The target, a ribbon-helix-helix domain-containing protein from Ancylobacter: MAKSINKHSIMVGERKTSISLEPEFFGAIKDIARRERMPLGALAQEIDANRNSGTNLSAAIRLYVLADLQRRLEV

The starting nanobody (VHH): EVQLVESGGGVVQPGRSLRLSCAASGRKIKNYGMSWVRQAPGKGLEWIGDIRIFGKTNYNPSLKSLVTISRDDSTNTLYLQMNSLRAEDTAIYYCAKGRGFNASVLDLWGKGTLVTVSS

Folding the sequences together gives this model.
Amino acid sequence: MAKSINKHSIMVGERKTSISLEPEFFGAIKDIARRERMPLGALAQEIDANRNSGTNLSAAIRLYVLADLQRRLEV
Amino acid sequence: EVQLVESGGGVVQPGRSLRLSCAASGRKIKNYGMSWVRQAPGKGLEWIGDIRIFGKTNYNPSLKSLVTISRDDSTNTLYLQMNSLRAEDTAIYYCAKGRGFNASVLDLWGKGTLVTVSS
Repeated sequence: MAKSINKHSIMVGERKTSISLEPEFFGAIKDIARRERMPLGALAQEIDANRNSGTNLSAAIRLYVLADLQRRLEV
Repeated sequence: EVQLVESGGGVVQPGRSLRLSCAASGRKIKNYGMSWVRQAPGKGLEWIGDIRIFGKTNYNPSLKSLVTISRDDSTNTLYLQMNSLRAEDTAIYYCAKGRGFNASVLDLWGKGTLVTVSS
């Protein structure tokens, strides 16, 4: 089945913003937030503040999910 | 086995610069928050700064103009550049690995490298 990219509205700090993520990546970042005991918005704010210039927030979130998986493979 | 090994310490004259290294094995440090912490003789631990998984650095405001943290992912090595060293910078310098994406919980520490600033 083809995977769709869904638009999600999340609070990043005090700003409401829209991100485009596949359901699998959105689910993954929510799981990370729960594991880190952080609200999703706070995690998104941290990712946004630390992303490389030239990387939009959706791409930064995908890379954050990748880093989480890579760490978990090392354990 | 996961290890962090600091190196580059020694005796230096005041006003000089020094770069410390932290070689990591068993984990790719690009995927973790990484920190430098120091302990002067008879004092508690002082946080110097950290680097997050995308390369963003954060510093102790009192040290910000004097230090730079960087990372070389190809050699799995963390660096601390220290400039304009003073006698009060004499300390054991530790690198430490975060449990996850940031450095708020440090779960692995190196044995430290001693820096002595003396004329």

The site was largely helical, covering target E46 to N52 and A60 to V75. The binder's CDR1 lay against target A67, Q70, R71 and E74. CDR2 covered the region around target N50, with binder F54 reaching A60, L63 and Y64, while CDR3 met target E46 and Y64. Numbering is sequential along each chain and follows no antibody scheme. All structures and binding effects here came from a prediction model, not from bench measurements.

Trial 1 was K28T, and the predicted affinity improved over the starting design. Binder K28, in CDR1, had hydrogen-bonded to target E74 through its backbone. Threonine kept that bond and added one from its side chain, while binder K30 lost its bond to target Q70. A hydroxyl close to the backbone was probably better placed for this glutamate than an amine on a long, flexible chain. K28T was carried forward.

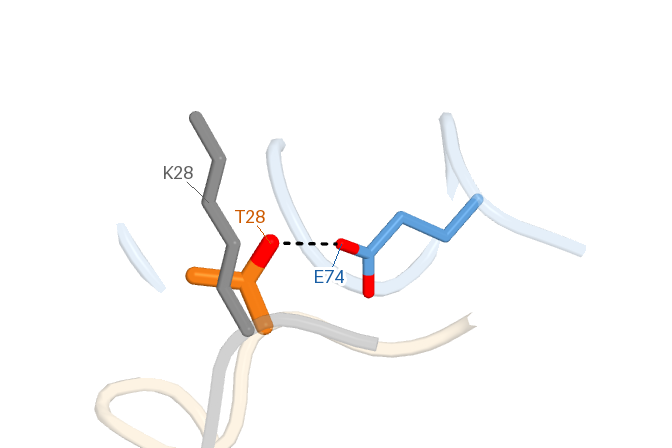
K28T beside target E74, with the old side chain in gray, the new one in orange and the target in blue. The close-ups each come from a single predicted structure, whose polar contacts are dashed; the text follows the consensus of the predictions, so the two can differ.

Trial 2 checked R27N in silico, and it looked like a downgrade from the best design so far. Binder R27, also in CDR1, had rested against target E74 and hydrogen-bonded to its backbone. Asparagine bonded to E74 but reproduced neither of those contacts, perhaps for lack of reach. R27 stayed.

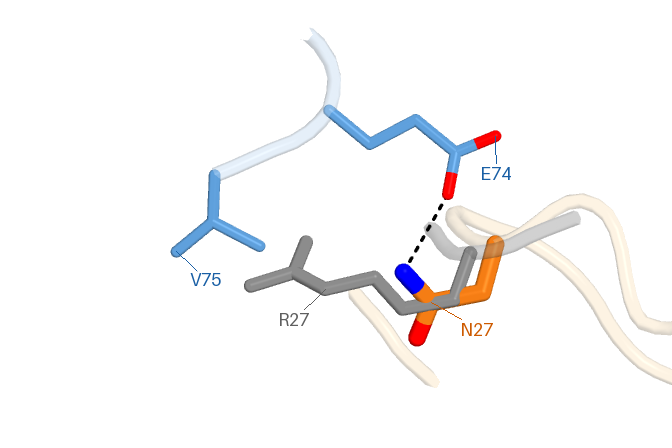
R27N with target E74 and V75.

In trial 3, the computed binding call for R27F was a large loss. Phenylalanine could not donate the hydrogen bond that arginine had made to the backbone of target E74, and a nonpolar ring may have been a poor neighbor for that acidic residue. The variant could not be placed reliably, so this remained a guess.

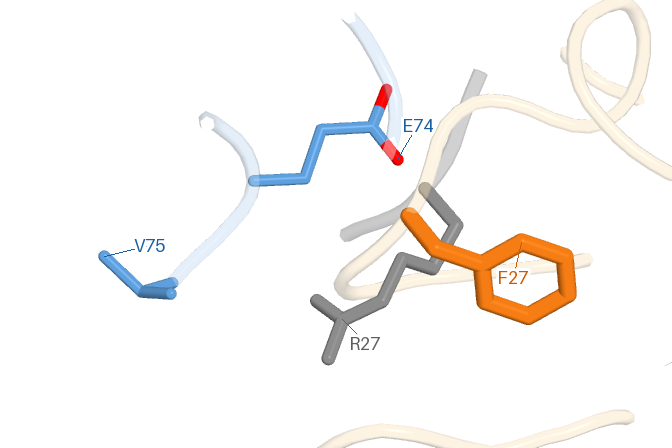
R27F near target E74 and V75.

Trial 4 was R27T+F101R, and the predicted affinity declined from the best design so far. Binder T27 hydrogen-bonded to target E74 in place of arginine's contacts, and binder T28 lost its side-chain bond there. In CDR3, F101 had by then been lying against target E36, M38, L43, E46 and Y64. Arginine formed salt bridges with both glutamates and a hydrogen bond to Y64, but left M38 and L43. Charged groups must shed water to pair up, so new salt bridges need not pay off. Neither change was tested alone, and both were dropped.

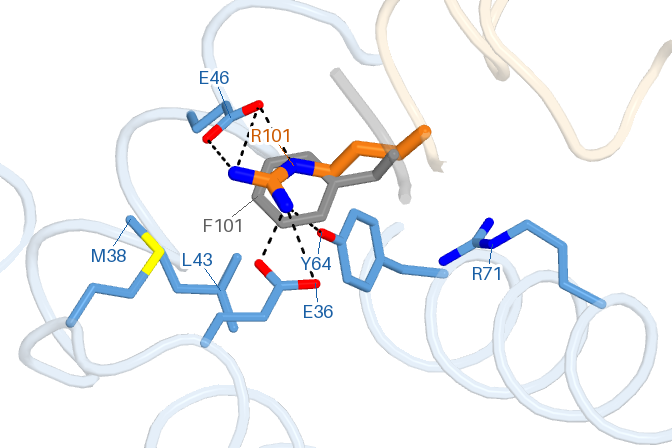
F101R among target E36, M38, L43, E46, Y64 and R71.

Trial 5 modelled N31Y, which came out as a downgrade. Binder N31, in CDR1, had touched target A67 and R71 and hydrogen-bonded to Q70. Tyrosine lay against Q70 and R71 and kept the backbone bond to R71, but gave up A67 and the bond to Q70. Binder R27 also lost its bond to target E74, and binder F54 its contact with target N50, suggesting that the ring disturbed the wider fit.

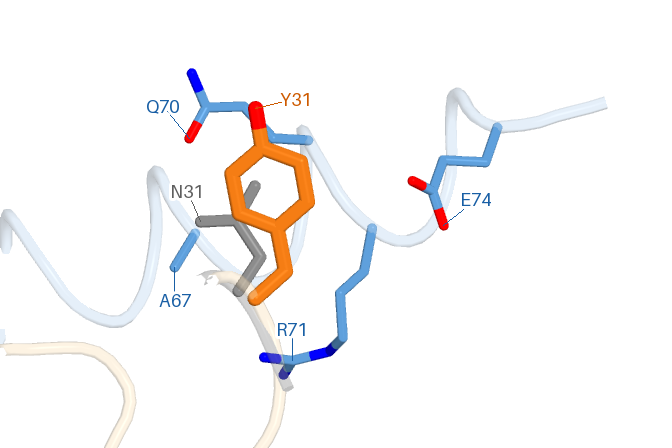
N31Y with target A67, Q70, R71 and E74.

For trial 6, Y32R, the predicted binding call was a large loss. Binder Y32 had leaned on target R71 while hydrogen-bonding to E74. No trustworthy pose emerged for the variant. Although arginine could in principle pair with E74, it removed the ring and put a positive charge near R71, either of which could have hurt.

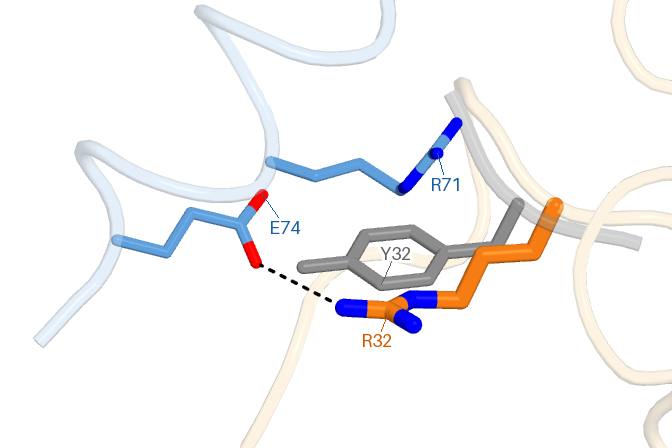
Y32R beside target R71 and E74.

Trial 7 was K30N, and the predicted affinity fell far below the best design so far. Binder K30, in CDR1, had only grazed target Q70, and the variant's placement was uncertain. The contacts did not explain a drop this large. K30 stayed.

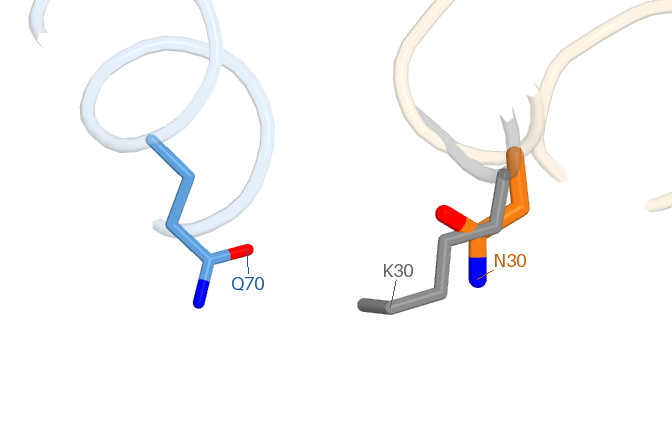
K30N near target Q70.

Trial 8 checked R52N in silico, and it looked like a major upgrade. Binder R52, in CDR2, had formed a salt bridge with target E46, whereas asparagine hydrogen-bonded to the backbone of target N50. New packing appeared between binder N31 and target Q70, binder I53 and target A67, and binder F54 and target I47. Meanwhile, binder R27 lost its bond to the target E74 backbone, and binder F101 left target M38 and L43. The shorter side chain plausibly let CDR2 settle more snugly against the helices. R52N was carried forward with K28T.

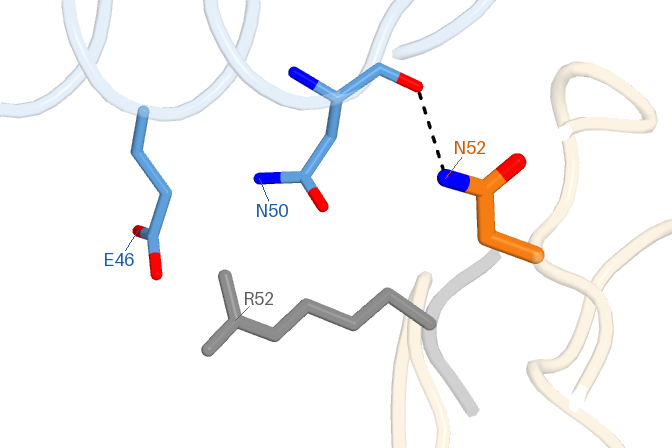
R52N with target E46 and N50.

In trial 9, the computed call for binder N52S was a large loss. Serine still bonded to the backbone of target N50 and even packed against that residue, though binder I53 lost target A67. These small differences did not account for the size of the loss. Shortness alone was evidently not enough, and asparagine's shape may have mattered, so it stayed in the best design so far.

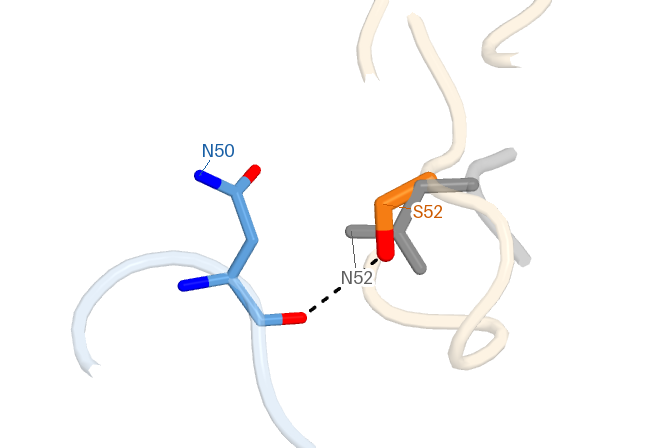
Binder N52S beside target N50.

Trial 10 was N31W+V105Q, and the predicted affinity improved over the best design so far. Binder W31 gave up asparagine's hydrogen bond to target Q70, kept the packing on A67 and Q70 and the backbone bond to R71, and reached L66. Binder position 105, in CDR3, had no consistent target contact before or after. Tryptophan's coverage of nonpolar L66 and A67, which tyrosine had not achieved in an earlier background, was a plausible explanation, but the pair did not separate the credit. Both changes were carried forward.

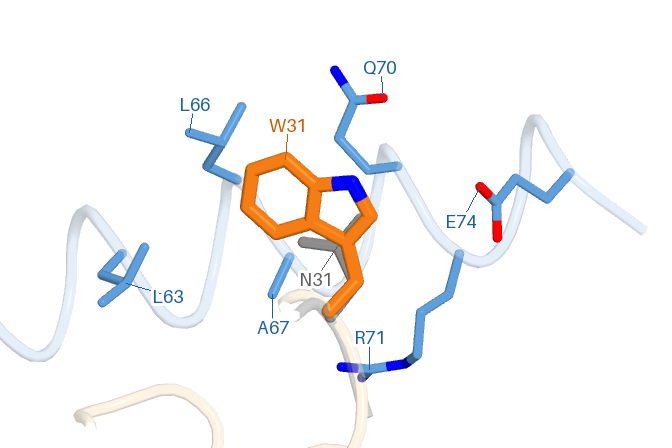
N31W among target L63, L66, A67, Q70, R71 and E74.

Trial 11 modelled W31E, and it looked like a severe downgrade. The change replaced the ring covering target L66, A67 and Q70 with a smaller, charged side chain, and it yielded no dependable pose. A carboxylate was probably ill suited to that partly nonpolar surface. W31 stayed.

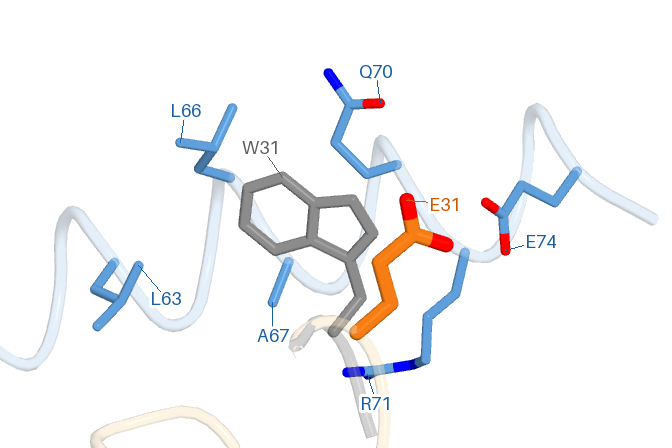
W31E laid onto the earlier design's pose, near target L66, A67, Q70 and R71.

For trial 12, Y32F, the predicted binding call was a loss. The ring still rested on target R71, but without the hydroxyl its hydrogen bond to E74 was gone. Binder R27 gained a salt bridge with target E74, which apparently did not compensate. So small a change pointed to a real role for the tyrosine hydroxyl.

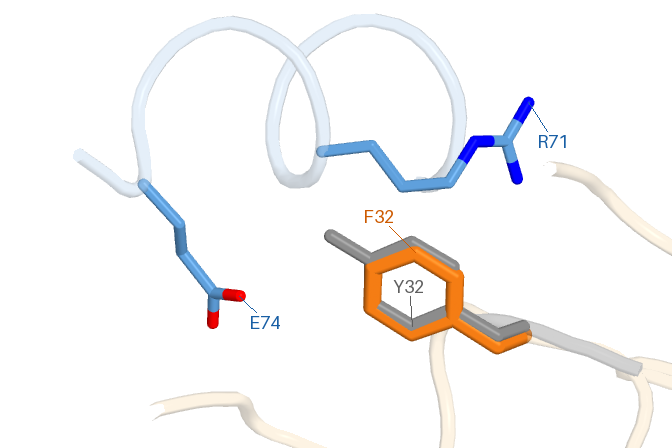
Y32F with target R71 and E74.

Trial 13 was F101I, and the predicted affinity showed no real departure from the best design so far. Isoleucine touched target E46, N50 and Y64, just as phenylalanine had. Binder N102 gained a hydrogen bond to target N50, while binder F54 lost its packing on target Y64 and binder K56 its packing on target N50. A bulky nonpolar group seemed sufficient here, aromatic or not. F101 was retained.

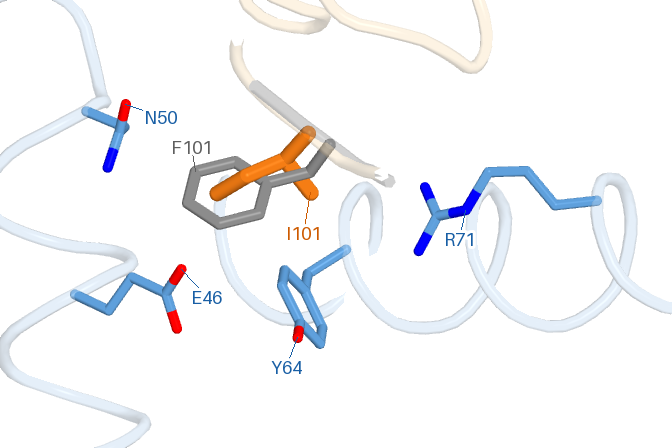
F101I among target E46, N50, Y64 and R71.

Trial 14 checked K56Q in silico, and it looked like a downgrade. Binder K56, in CDR2, had hydrogen-bonded to the backbone of target A49 and lain along N50. Glutamine merely brushed target N50, R51 and N52. Backbone carbonyls at the end of a helix make good partners for a positive amine, and the shorter, neutral amide probably lacked the reach or charge to substitute.

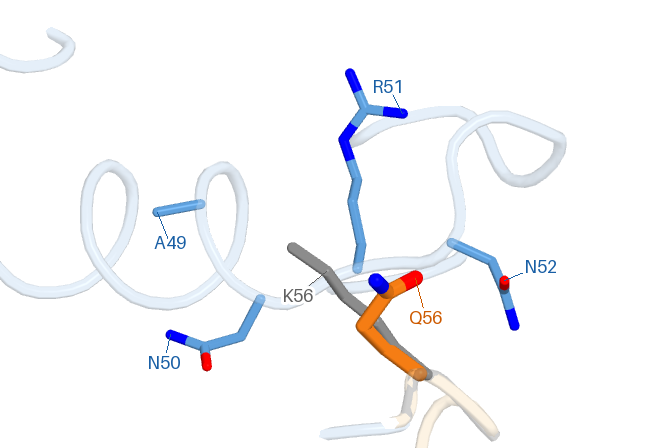
K56Q near target A49, N50, R51 and N52.

In trial 15, the computed call for R99K was essentially no change. At this CDR3 position, both arginine and lysine made only glancing contact with target R71. That fit a charge-preserving swap at the edge of the interface, and R99 stayed.

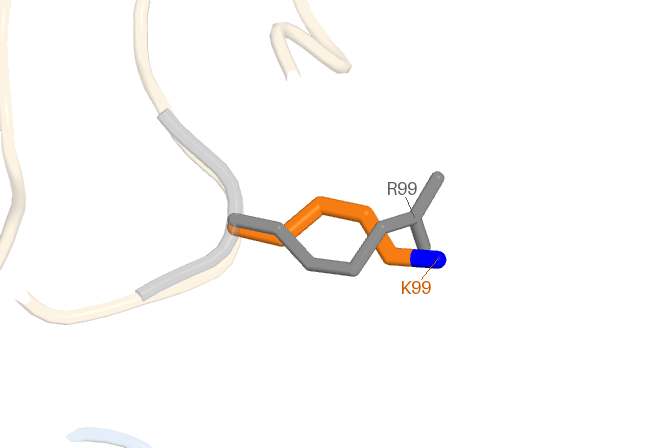
R99K, with no target residue close enough to be drawn.

Trial 16 was R27S, and the predicted affinity stayed about level with the best design so far. Serine replaced arginine's packing on target E74 with a hydrogen bond. Binder T28 lost its side-chain bond to that glutamate, while binder Y32 gained packing on it. Arginine had already lost its bond to the target backbone in trial 8, which may be why shortening it cost less than in trial 2. R27 was retained.

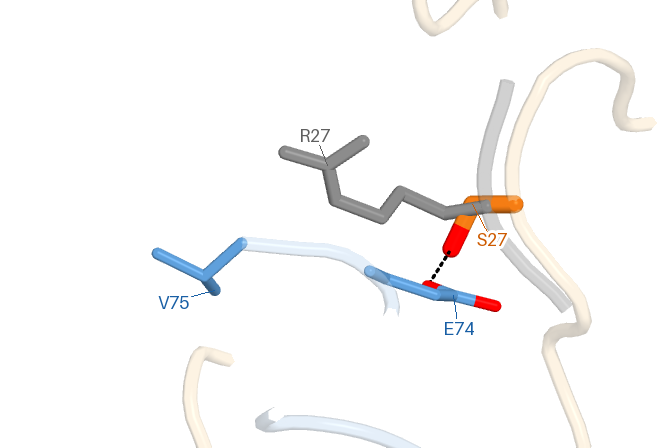
R27S beside target E74 and V75.

Trial 17 modelled R27K+T28D, and the pair looked like a downgrade. Binder K27 kept the packing on target E74 and added a bond to its backbone. Binder D28 kept its own backbone bond to E74, but replaced threonine's side-chain bond with a negative charge close to the glutamate. Repulsion was the likelier culprit, although the changes were not tested separately. Neither was kept.

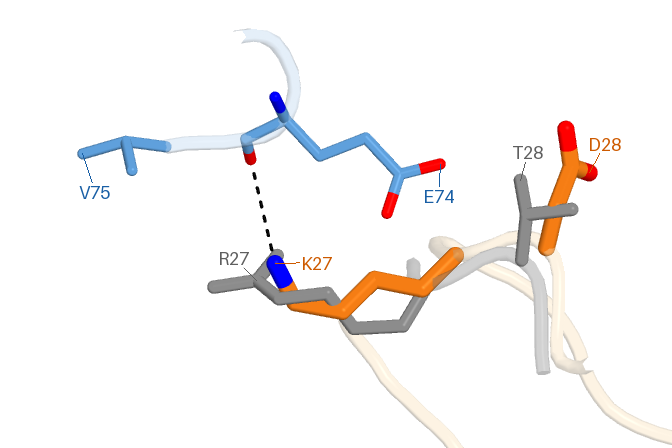
R27K+T28D with target E74 and V75.

For trial 18, F54K, the predicted binding call was a large loss. Binder F54, in CDR2, had nestled among target I47, N50, R51, A60, L63 and Y64, with its backbone bonded to target N52. The lysine variant could not be positioned with confidence. It presumably filled this largely hydrophobic pocket poorly and brought a charge that was costly to bury. F54 stayed.

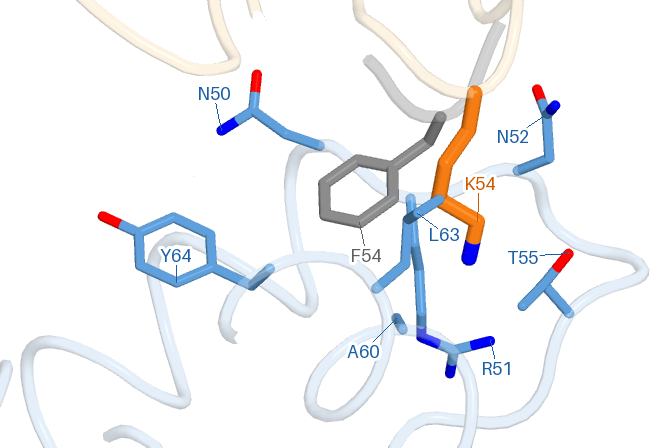
F54K laid onto the earlier design's pose, near target N50, R51, N52, A60, L63 and Y64.

The best design overall was K28T+N31W+R52N+V105Q, which had a confidently modelled interface and was predicted to bind far better than the start: EVQLVESGGGVVQPGRSLRLSCAASGRTIKWYGMSWVRQAPGKGLEWIGDINIFGKTNYNPSLKSLVTISRDDSTNTLYLQMNSLRAEDTAIYYCAKGRGFNASQLDLWGKGTLVTVSS

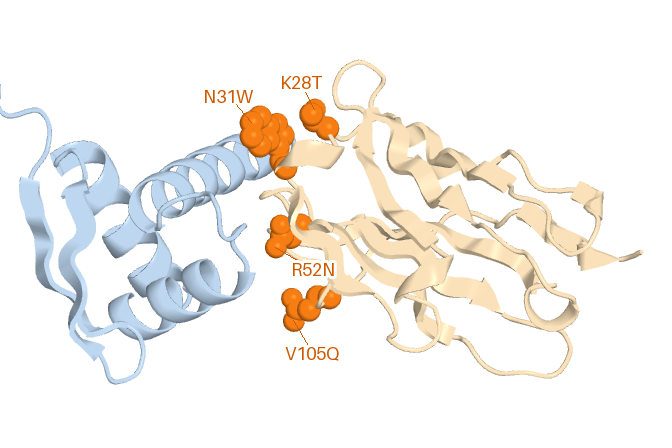
The whole final complex, with the target in pale blue, the binder in pale orange and the side chains that differ from the start as orange spheres.

For this target, the predictions favored hydrophobic anchors flanked by well-placed hydrogen bonds. The apparent anchors were binder F54, in the pocket lined by target I47, A60, L63 and Y64, and binder W31, over target L66, A67 and Q70. Target E74 was best served by the hydroxyls of binder T28 and Y32. The target backbone at N50 and A49 suited asparagine at binder 52, far ahead of arginine or serine, and lysine at binder 56. There was some freedom at binder 101 (phenylalanine or isoleucine), 99 (arginine or lysine) and, in the later background, 27 (arginine or serine).

On the binder, the predictions argued most strongly against charged replacements for the aromatics at 31, 32 and 54, phenylalanine at 27 and, for unexplained reasons, asparagine in place of K30. They also disfavored asparagine at 27, tyrosine at 31, removing the hydroxyl at 32, glutamine at 56 and probably an acid at 28, next to target E74.